Target, nicotine blue oxidoreductase: MKNNTGAIILAAGASQRMGTPKQQLVFENKTLLQRVVHTALETGCSPVIVVLGAFATDIRSDLPTTGVTIVINDHWETGMAGSIHTGIQAMLRISHTVNNTFLLLCDQPFISSTLLHEMMTTQTATGKKIIACAYNNTIGTPVLFDSSFFPQLLQLTGQEGAKKILLQHPADVVTIPFAQGALDIDTQDDYKKLMQ

Starting minibinder: MLTKEEKIKKLKEEMYEKELKIMRIYHKEKFKDNENPDKIVDEIVENAKKNLSKDAIQALAYIYAGRSDNPELKKVFEEHEKLYNAKEEVKK

All structures and effects on binding described here are computed, not measured.

## Variant 1: D55E

D55E has a large negative predicted effect relative to the starting design, which serves as the first reference. Asp55, in binder helix 3, rests against target His85 and Thr86 and hydrogen bonds to Thr86. With glutamate, the binder cannot be placed reliably. The charge is the same, so the longer side chain may put the carboxylate out of position.

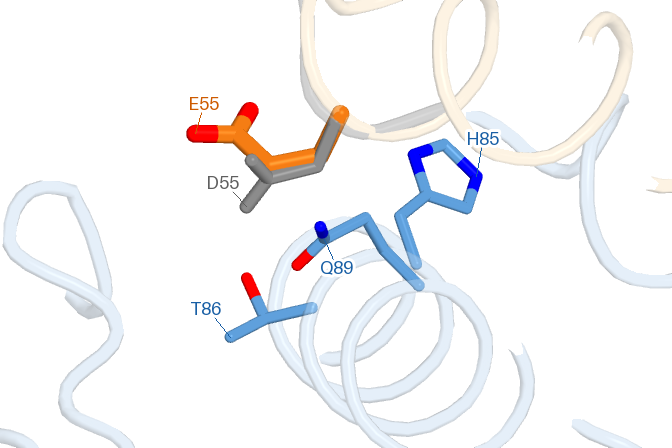
D55E near target His85, Thr86 and Gln89, with the old side chain in gray, the new one in orange and target residues in blue. Throughout, dashed lines are the polar contacts of just the one model drawn; the text follows the consensus of the predictions, so the two can differ.

## Variant 2: A59L and Y62I

Together, A59L and Y62I are strongly disfavored by the calculation. In binder helix 3, Ala59 lies against target Gln89 and Leu154, while Tyr62 touches target Gln89, Leu92 and Arg93 and hydrogen bonds to both polar residues. The variant gives no dependable complex. Crowding by leucine or loss of the tyrosine's bonds could be responsible, but the two cannot be separated here.

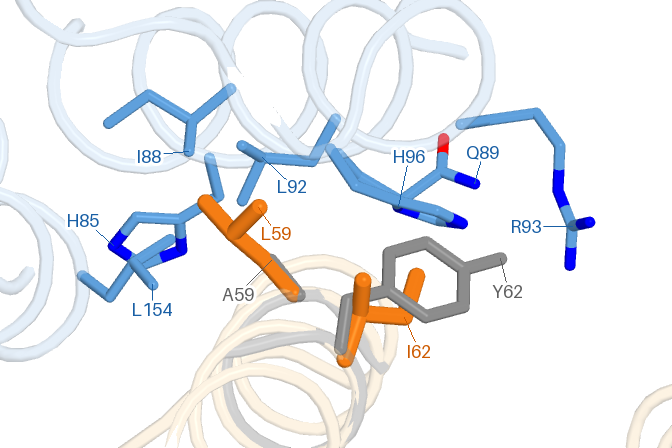
A59L and Y62I overlaid on the reference pose, with target residues including Gln89, Leu92, Arg93 and Leu154.

## Variant 3: E81Q

Predicted binding is greatly reduced by E81Q. Glu81, in binder helix 4, forms a salt bridge with target Arg93, and the glutamine variant has no well-defined position on the target. Glutamine is similar in size but neutral, which suggests that the charge matters.

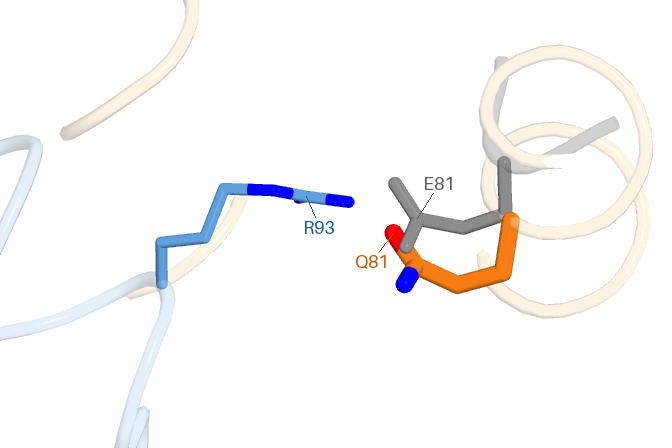
E81Q beside target Arg93.

## Variant 4: K54E

The calculation strongly disfavors K54E. Lys54, in binder helix 3, has no consistent contact with the target, yet reversing its charge leaves the binder's placement uncertain. The contacts do not explain this result.

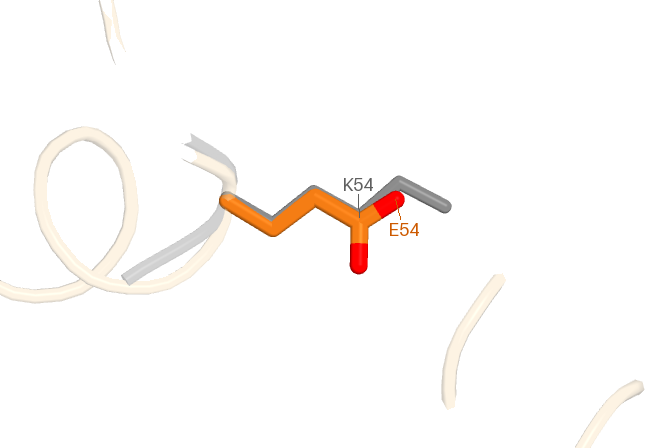
K54E overlaid on the reference pose, with no target residue close enough to draw.

## Variant 5: E81W

For E81W, the predicted effect is large and negative. Tryptophan cannot reproduce the salt bridge from binder Glu81 to target Arg93, and no reliable complex emerges. Since the smaller glutamine also fares badly, lost charge is a simpler explanation than added bulk.

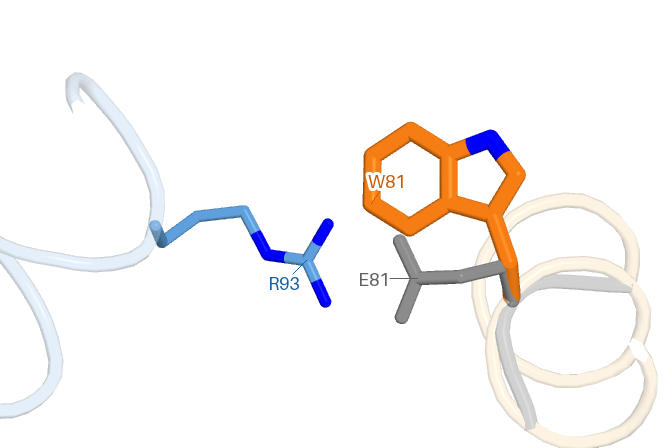
E81W overlaid on the reference pose, next to target Arg93.

## Variant 6: D55I and F77Y

With D55I and F77Y, predicted binding is greatly improved. In binder helix 3, Ile55 gives up the aspartate's hydrogen bond to target Thr86 but still touches His85 and Thr86 and now reaches Gln89. In binder helix 4, where Phe77 has no persistent target contact, Tyr77 lies against target His96 and hydrogen bonds to it. Binder Tyr62 also gains contact with His96.

Both the broader nonpolar contact and the new hydroxyl plausibly help, though this variant isolates neither. It becomes the reference, with both substitutions carried forward.

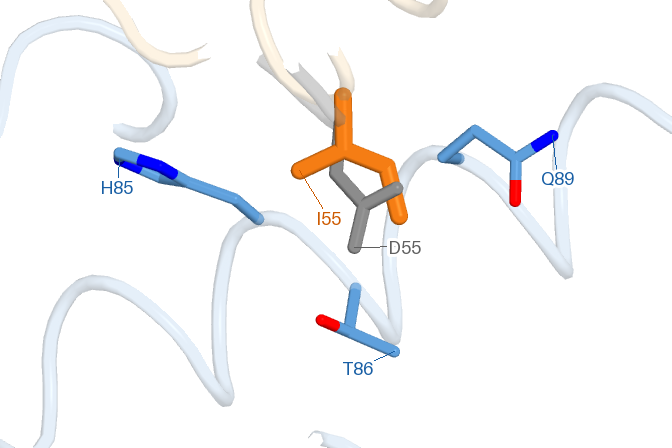
D55I with target His85, Thr86 and Gln89.

## Variant 7: L60V

L60V is strongly disfavored by the calculation against the new reference. Leu60, in binder helix 3, makes hydrophobic contact with target Pro151 and Leu154. The valine variant cannot be positioned with confidence. Valine may be too short to reach this patch, and its beta-branching is also less suited to a helix.

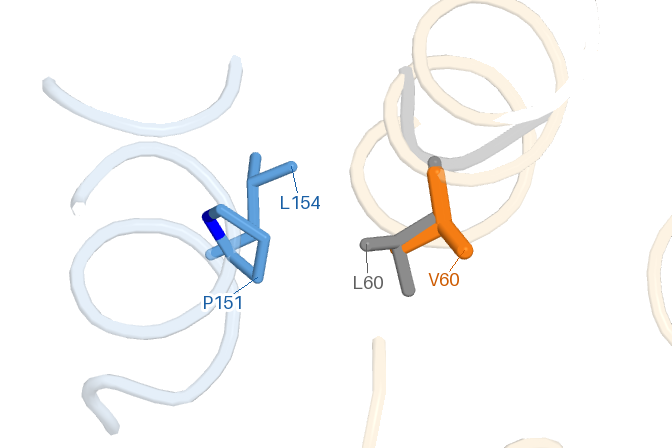
L60V overlaid on the reference pose, with target Pro151 and Leu154.

## Variant 8: A59V

A59V sharply reduces predicted binding. The methyl group of binder Ala59 fits against target Gln89 and Leu154, and with valine the arrangement of the two chains is uncertain. The likely reason is a lack of room, which would also fit the earlier variant containing A59L.

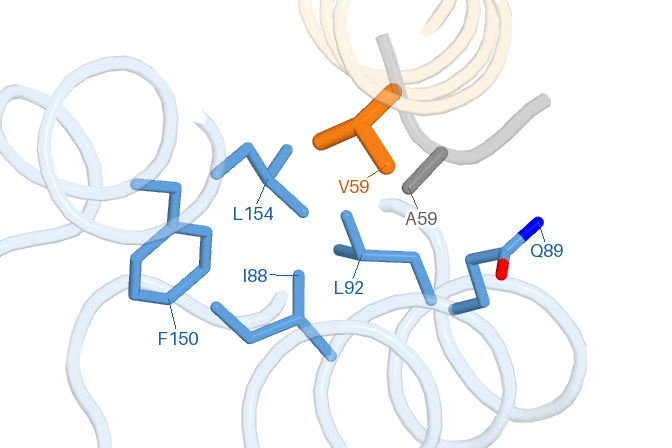
A59V among target Ile88, Gln89, Leu92, Phe150 and Leu154.

## Variant 9: N34K

The predicted effect of N34K is positive. Position 34 is in a binder loop, and neither asparagine nor lysine holds a contact with the target, so the interface offers no direct explanation. Lys34 joins Ile55 and Tyr77 in the reference.

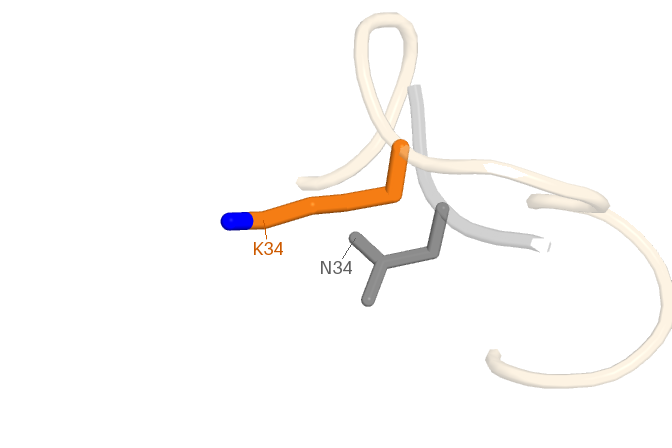
N34K, with no target residue near enough to be shown.

## Variant 10: L52R

L52R leaves predicted binding essentially unchanged. At this binder loop position, leucine and arginine both lean on target Gln155. The aliphatic part of arginine may stand in for leucine. The reference keeps Leu52.

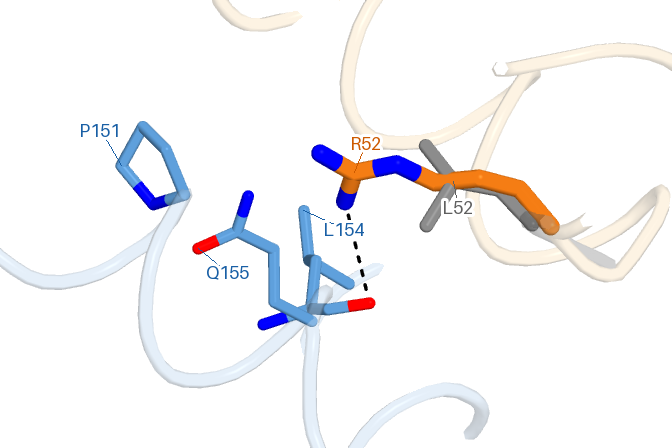
L52R with target Pro151, Leu154 and Gln155.

## Variant 11: L60A

L60A has a strongly negative predicted effect. Where binder Leu60 meets both target Pro151 and Leu154, alanine only grazes Pro151. Binder Ala56 loses contact with target His85 and Leu154, and binder Gln58 loses its hydrogen bond to target Gln89. New hydrogen bonds from binder Asn51 and Ser53 to target Gln155 do not compensate. As with valine, a shorter side chain seems unable to keep helix 3 seated.

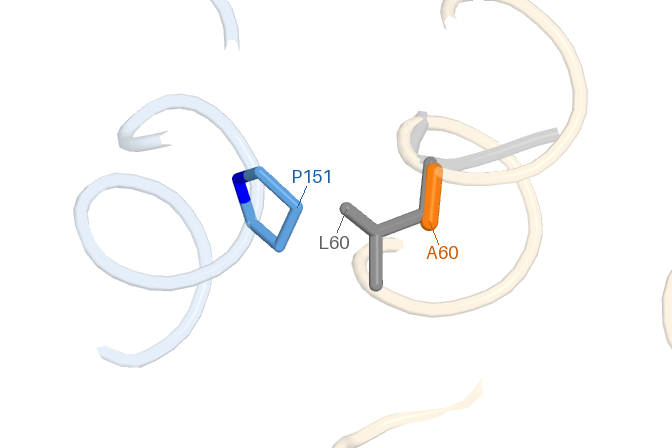
L60A near target Pro151, with the reference binder overlaid on the variant's pose.

## Variant 12: E81R

E81R is heavily disfavored by the calculation. The salt bridge to target Arg93 disappears, and binder Arg81 finds no lasting partner on the target. Binder Tyr84 gains a hydrogen bond to Arg93, but binder Tyr62 loses its own, along with its contact with target His96. The hydrogen bond from binder Tyr77 to His96 also goes. Replacing a charge pair with like charges appears to unsettle the neighboring interactions.

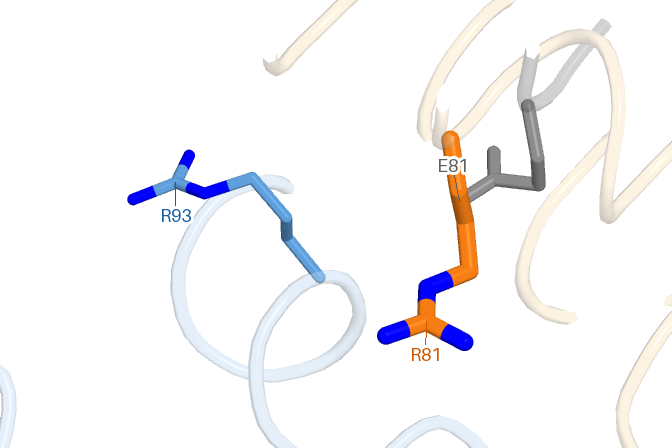
E81R and target Arg93.

## Variant 13: I63P and E81L

Combining I63P with E81L greatly reduces predicted binding. Ile63, in binder helix 3, contacts target Leu92, Phe150 and Pro151, while binder Glu81 pairs with target Arg93. The variant yields no trustworthy model of the complex. Proline tends to disrupt helices and leucine cannot form a salt bridge, so either or both could be the cause.

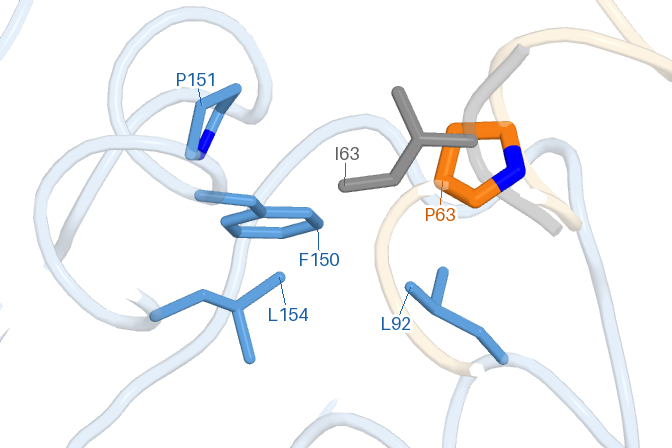
I63P overlaid on the reference pose, with target Leu92, Phe150, Pro151 and Leu154.

## Variant 14: I63Y

I63Y is favored by the calculation. Binder Tyr63 retains the isoleucine's contacts with target Leu92, Phe150 and Pro151, and also reaches target Ser147, hydrogen bonding to its backbone. Binder Arg67, in a loop, exchanges its bond to that backbone for hydrogen bonds to the Ser147 side chain and the backbones of target His96 and Val98.

Tyrosine seems to suit this site because its ring covers the hydrophobic patch while its hydroxyl meets the polar edge. Tyr63 is carried forward in the reference.

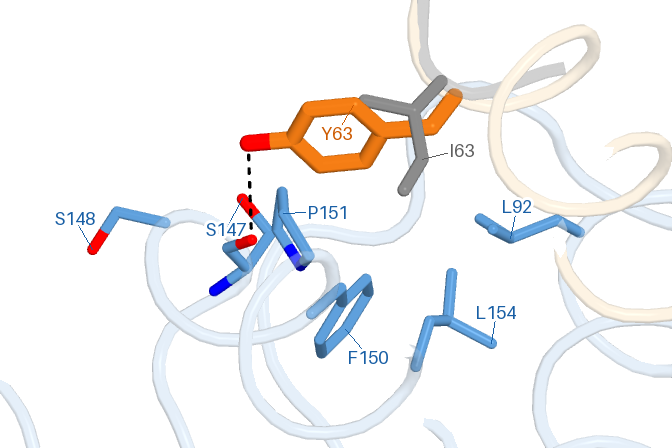
I63Y with target residues including Leu92, Ser147, Phe150 and Pro151.

## Variant 15: I55G

The predicted effect of I55G is strongly negative. In the current reference, binder Ile55 sits against target Thr86 and Gln89, whereas glycine only brushes Gln89. Further along helix 3, binder Ala56, Tyr62 and Tyr63 lose contact with target His85, Gln89 and Leu92, respectively. Removing the side chain and making the helix more flexible probably loosens this whole face.

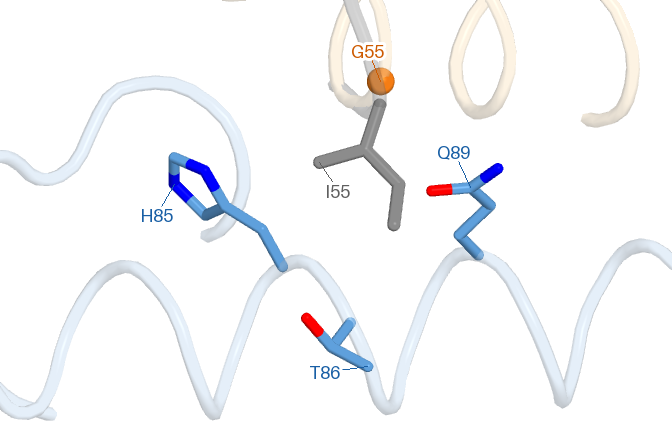
I55G near target His85, Thr86 and Gln89.

## Variant 16: Y62V

Y62V reduces predicted binding. Binder Tyr62 spans target Gln89, Leu92, Arg93 and His96 and hydrogen bonds to Arg93, but valine reaches only Leu92. Contacts from binder Ala56 to target Leu154 and from binder Tyr63 to target Ser147 are also lost. A small nonpolar side chain apparently cannot replace the ring and its hydroxyl.

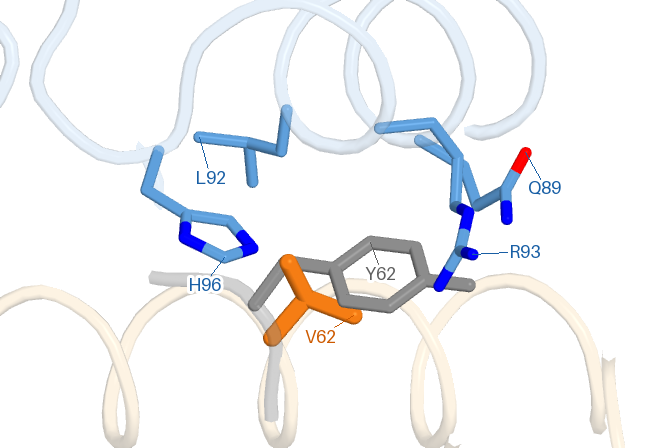
Y62V with target Gln89, Leu92, Arg93 and His96.

## Variant 17: I55E and Y63F

The calculation disfavors the pairing of I55E and Y63F. Binder Glu55 loses the isoleucine's contact with target Thr86 and hardly meets Gln89. Binder Phe63 stays against target Ser147, Phe150 and Pro151, but loses contact with Leu92 and lacks the hydroxyl that bonds to the Ser147 backbone. Both positions give up interactions, so neither can be singled out.

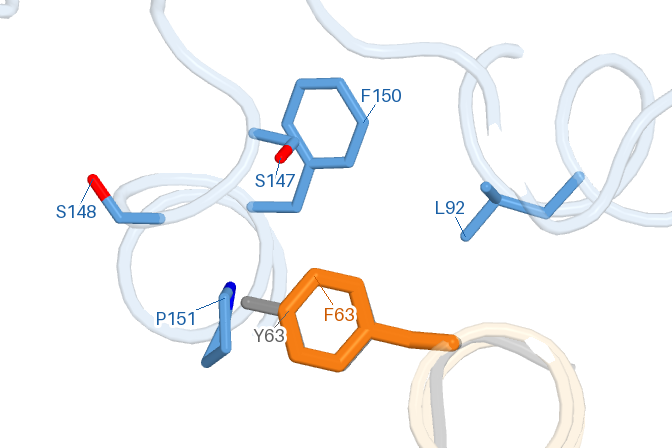
Y63F with target residues including Leu92, Ser147, Phe150 and Pro151.

## Variant 18: Q58F

Q58F has a negative predicted effect. Gln58, in binder helix 3, hydrogen bonds to target Gln89, while phenylalanine only rests against it, and binder Tyr62 loses its contact with Gln89. Binder Ser53 and Tyr84 gain hydrogen bonds to target His85 and Arg93, respectively, without offsetting the loss. A polar partner for Gln89 seems preferable here.

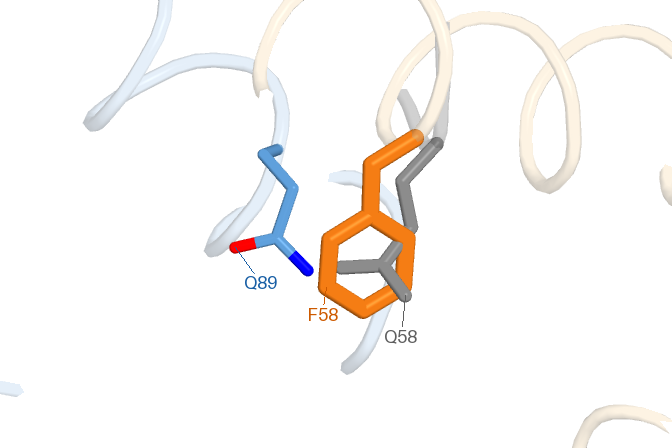
Q58F beside target Gln89.

## Final design and target preferences

The best design overall is variant 14, which carries N34K, D55I, I63Y and F77Y. Its predicted binding is greatly improved over the starting design, and its interface is modelled with confidence.

Final sequence: MLTKEEKIKKLKEEMYEKELKIMRIYHKEKFKDKENPDKIVDEIVENAKKNLSKIAIQALAYYYAGRSDNPELKKVYEEHEKLYNAKEEVKK

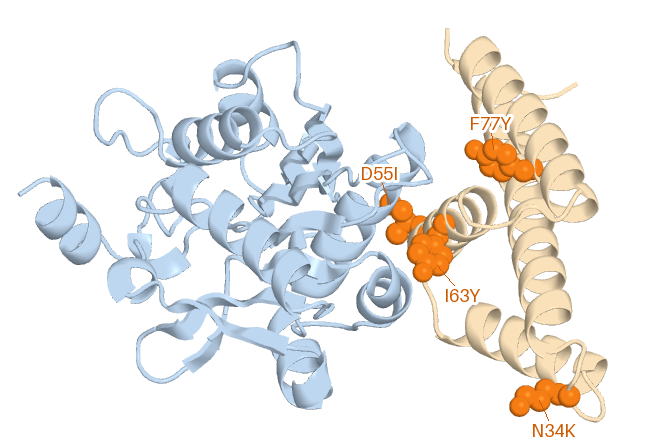
The final complex, with the target in pale blue, the binder in pale orange and side chains that differ from the start as orange spheres.

The predictions favor a binder whose helix 3 lies across target Gln89, Leu92, Pro151 and Leu154. On that helix, they favor a small alanine at 59, a hydrophobic side chain with leucine's reach at 60, and tyrosines at 62 and 63 that combine broad contact with hydrogen bonding. Isoleucine is the preferred residue among those tried at 55, and a hydrogen-bonding glutamine is preferred to phenylalanine at 58.

On binder helix 4, the predictions favor a negative charge at 81 opposite target Arg93. Binder Tyr77 supplies a partner for target His96, although its benefit is seen only together with Ile55. In the binder loops, position 52 accepts leucine or arginine, and Arg67 adds hydrogen bonds to the target. Binder lysines at 34 and 54 are favored for reasons the contacts do not reveal.

The calculations argue against enlarging binder position 59, shortening 60 or 62, placing glycine or glutamate at 55, and neutralizing or reversing the charge at 81. Proline at 63 is also a likely liability, though it is tested only alongside another substitution.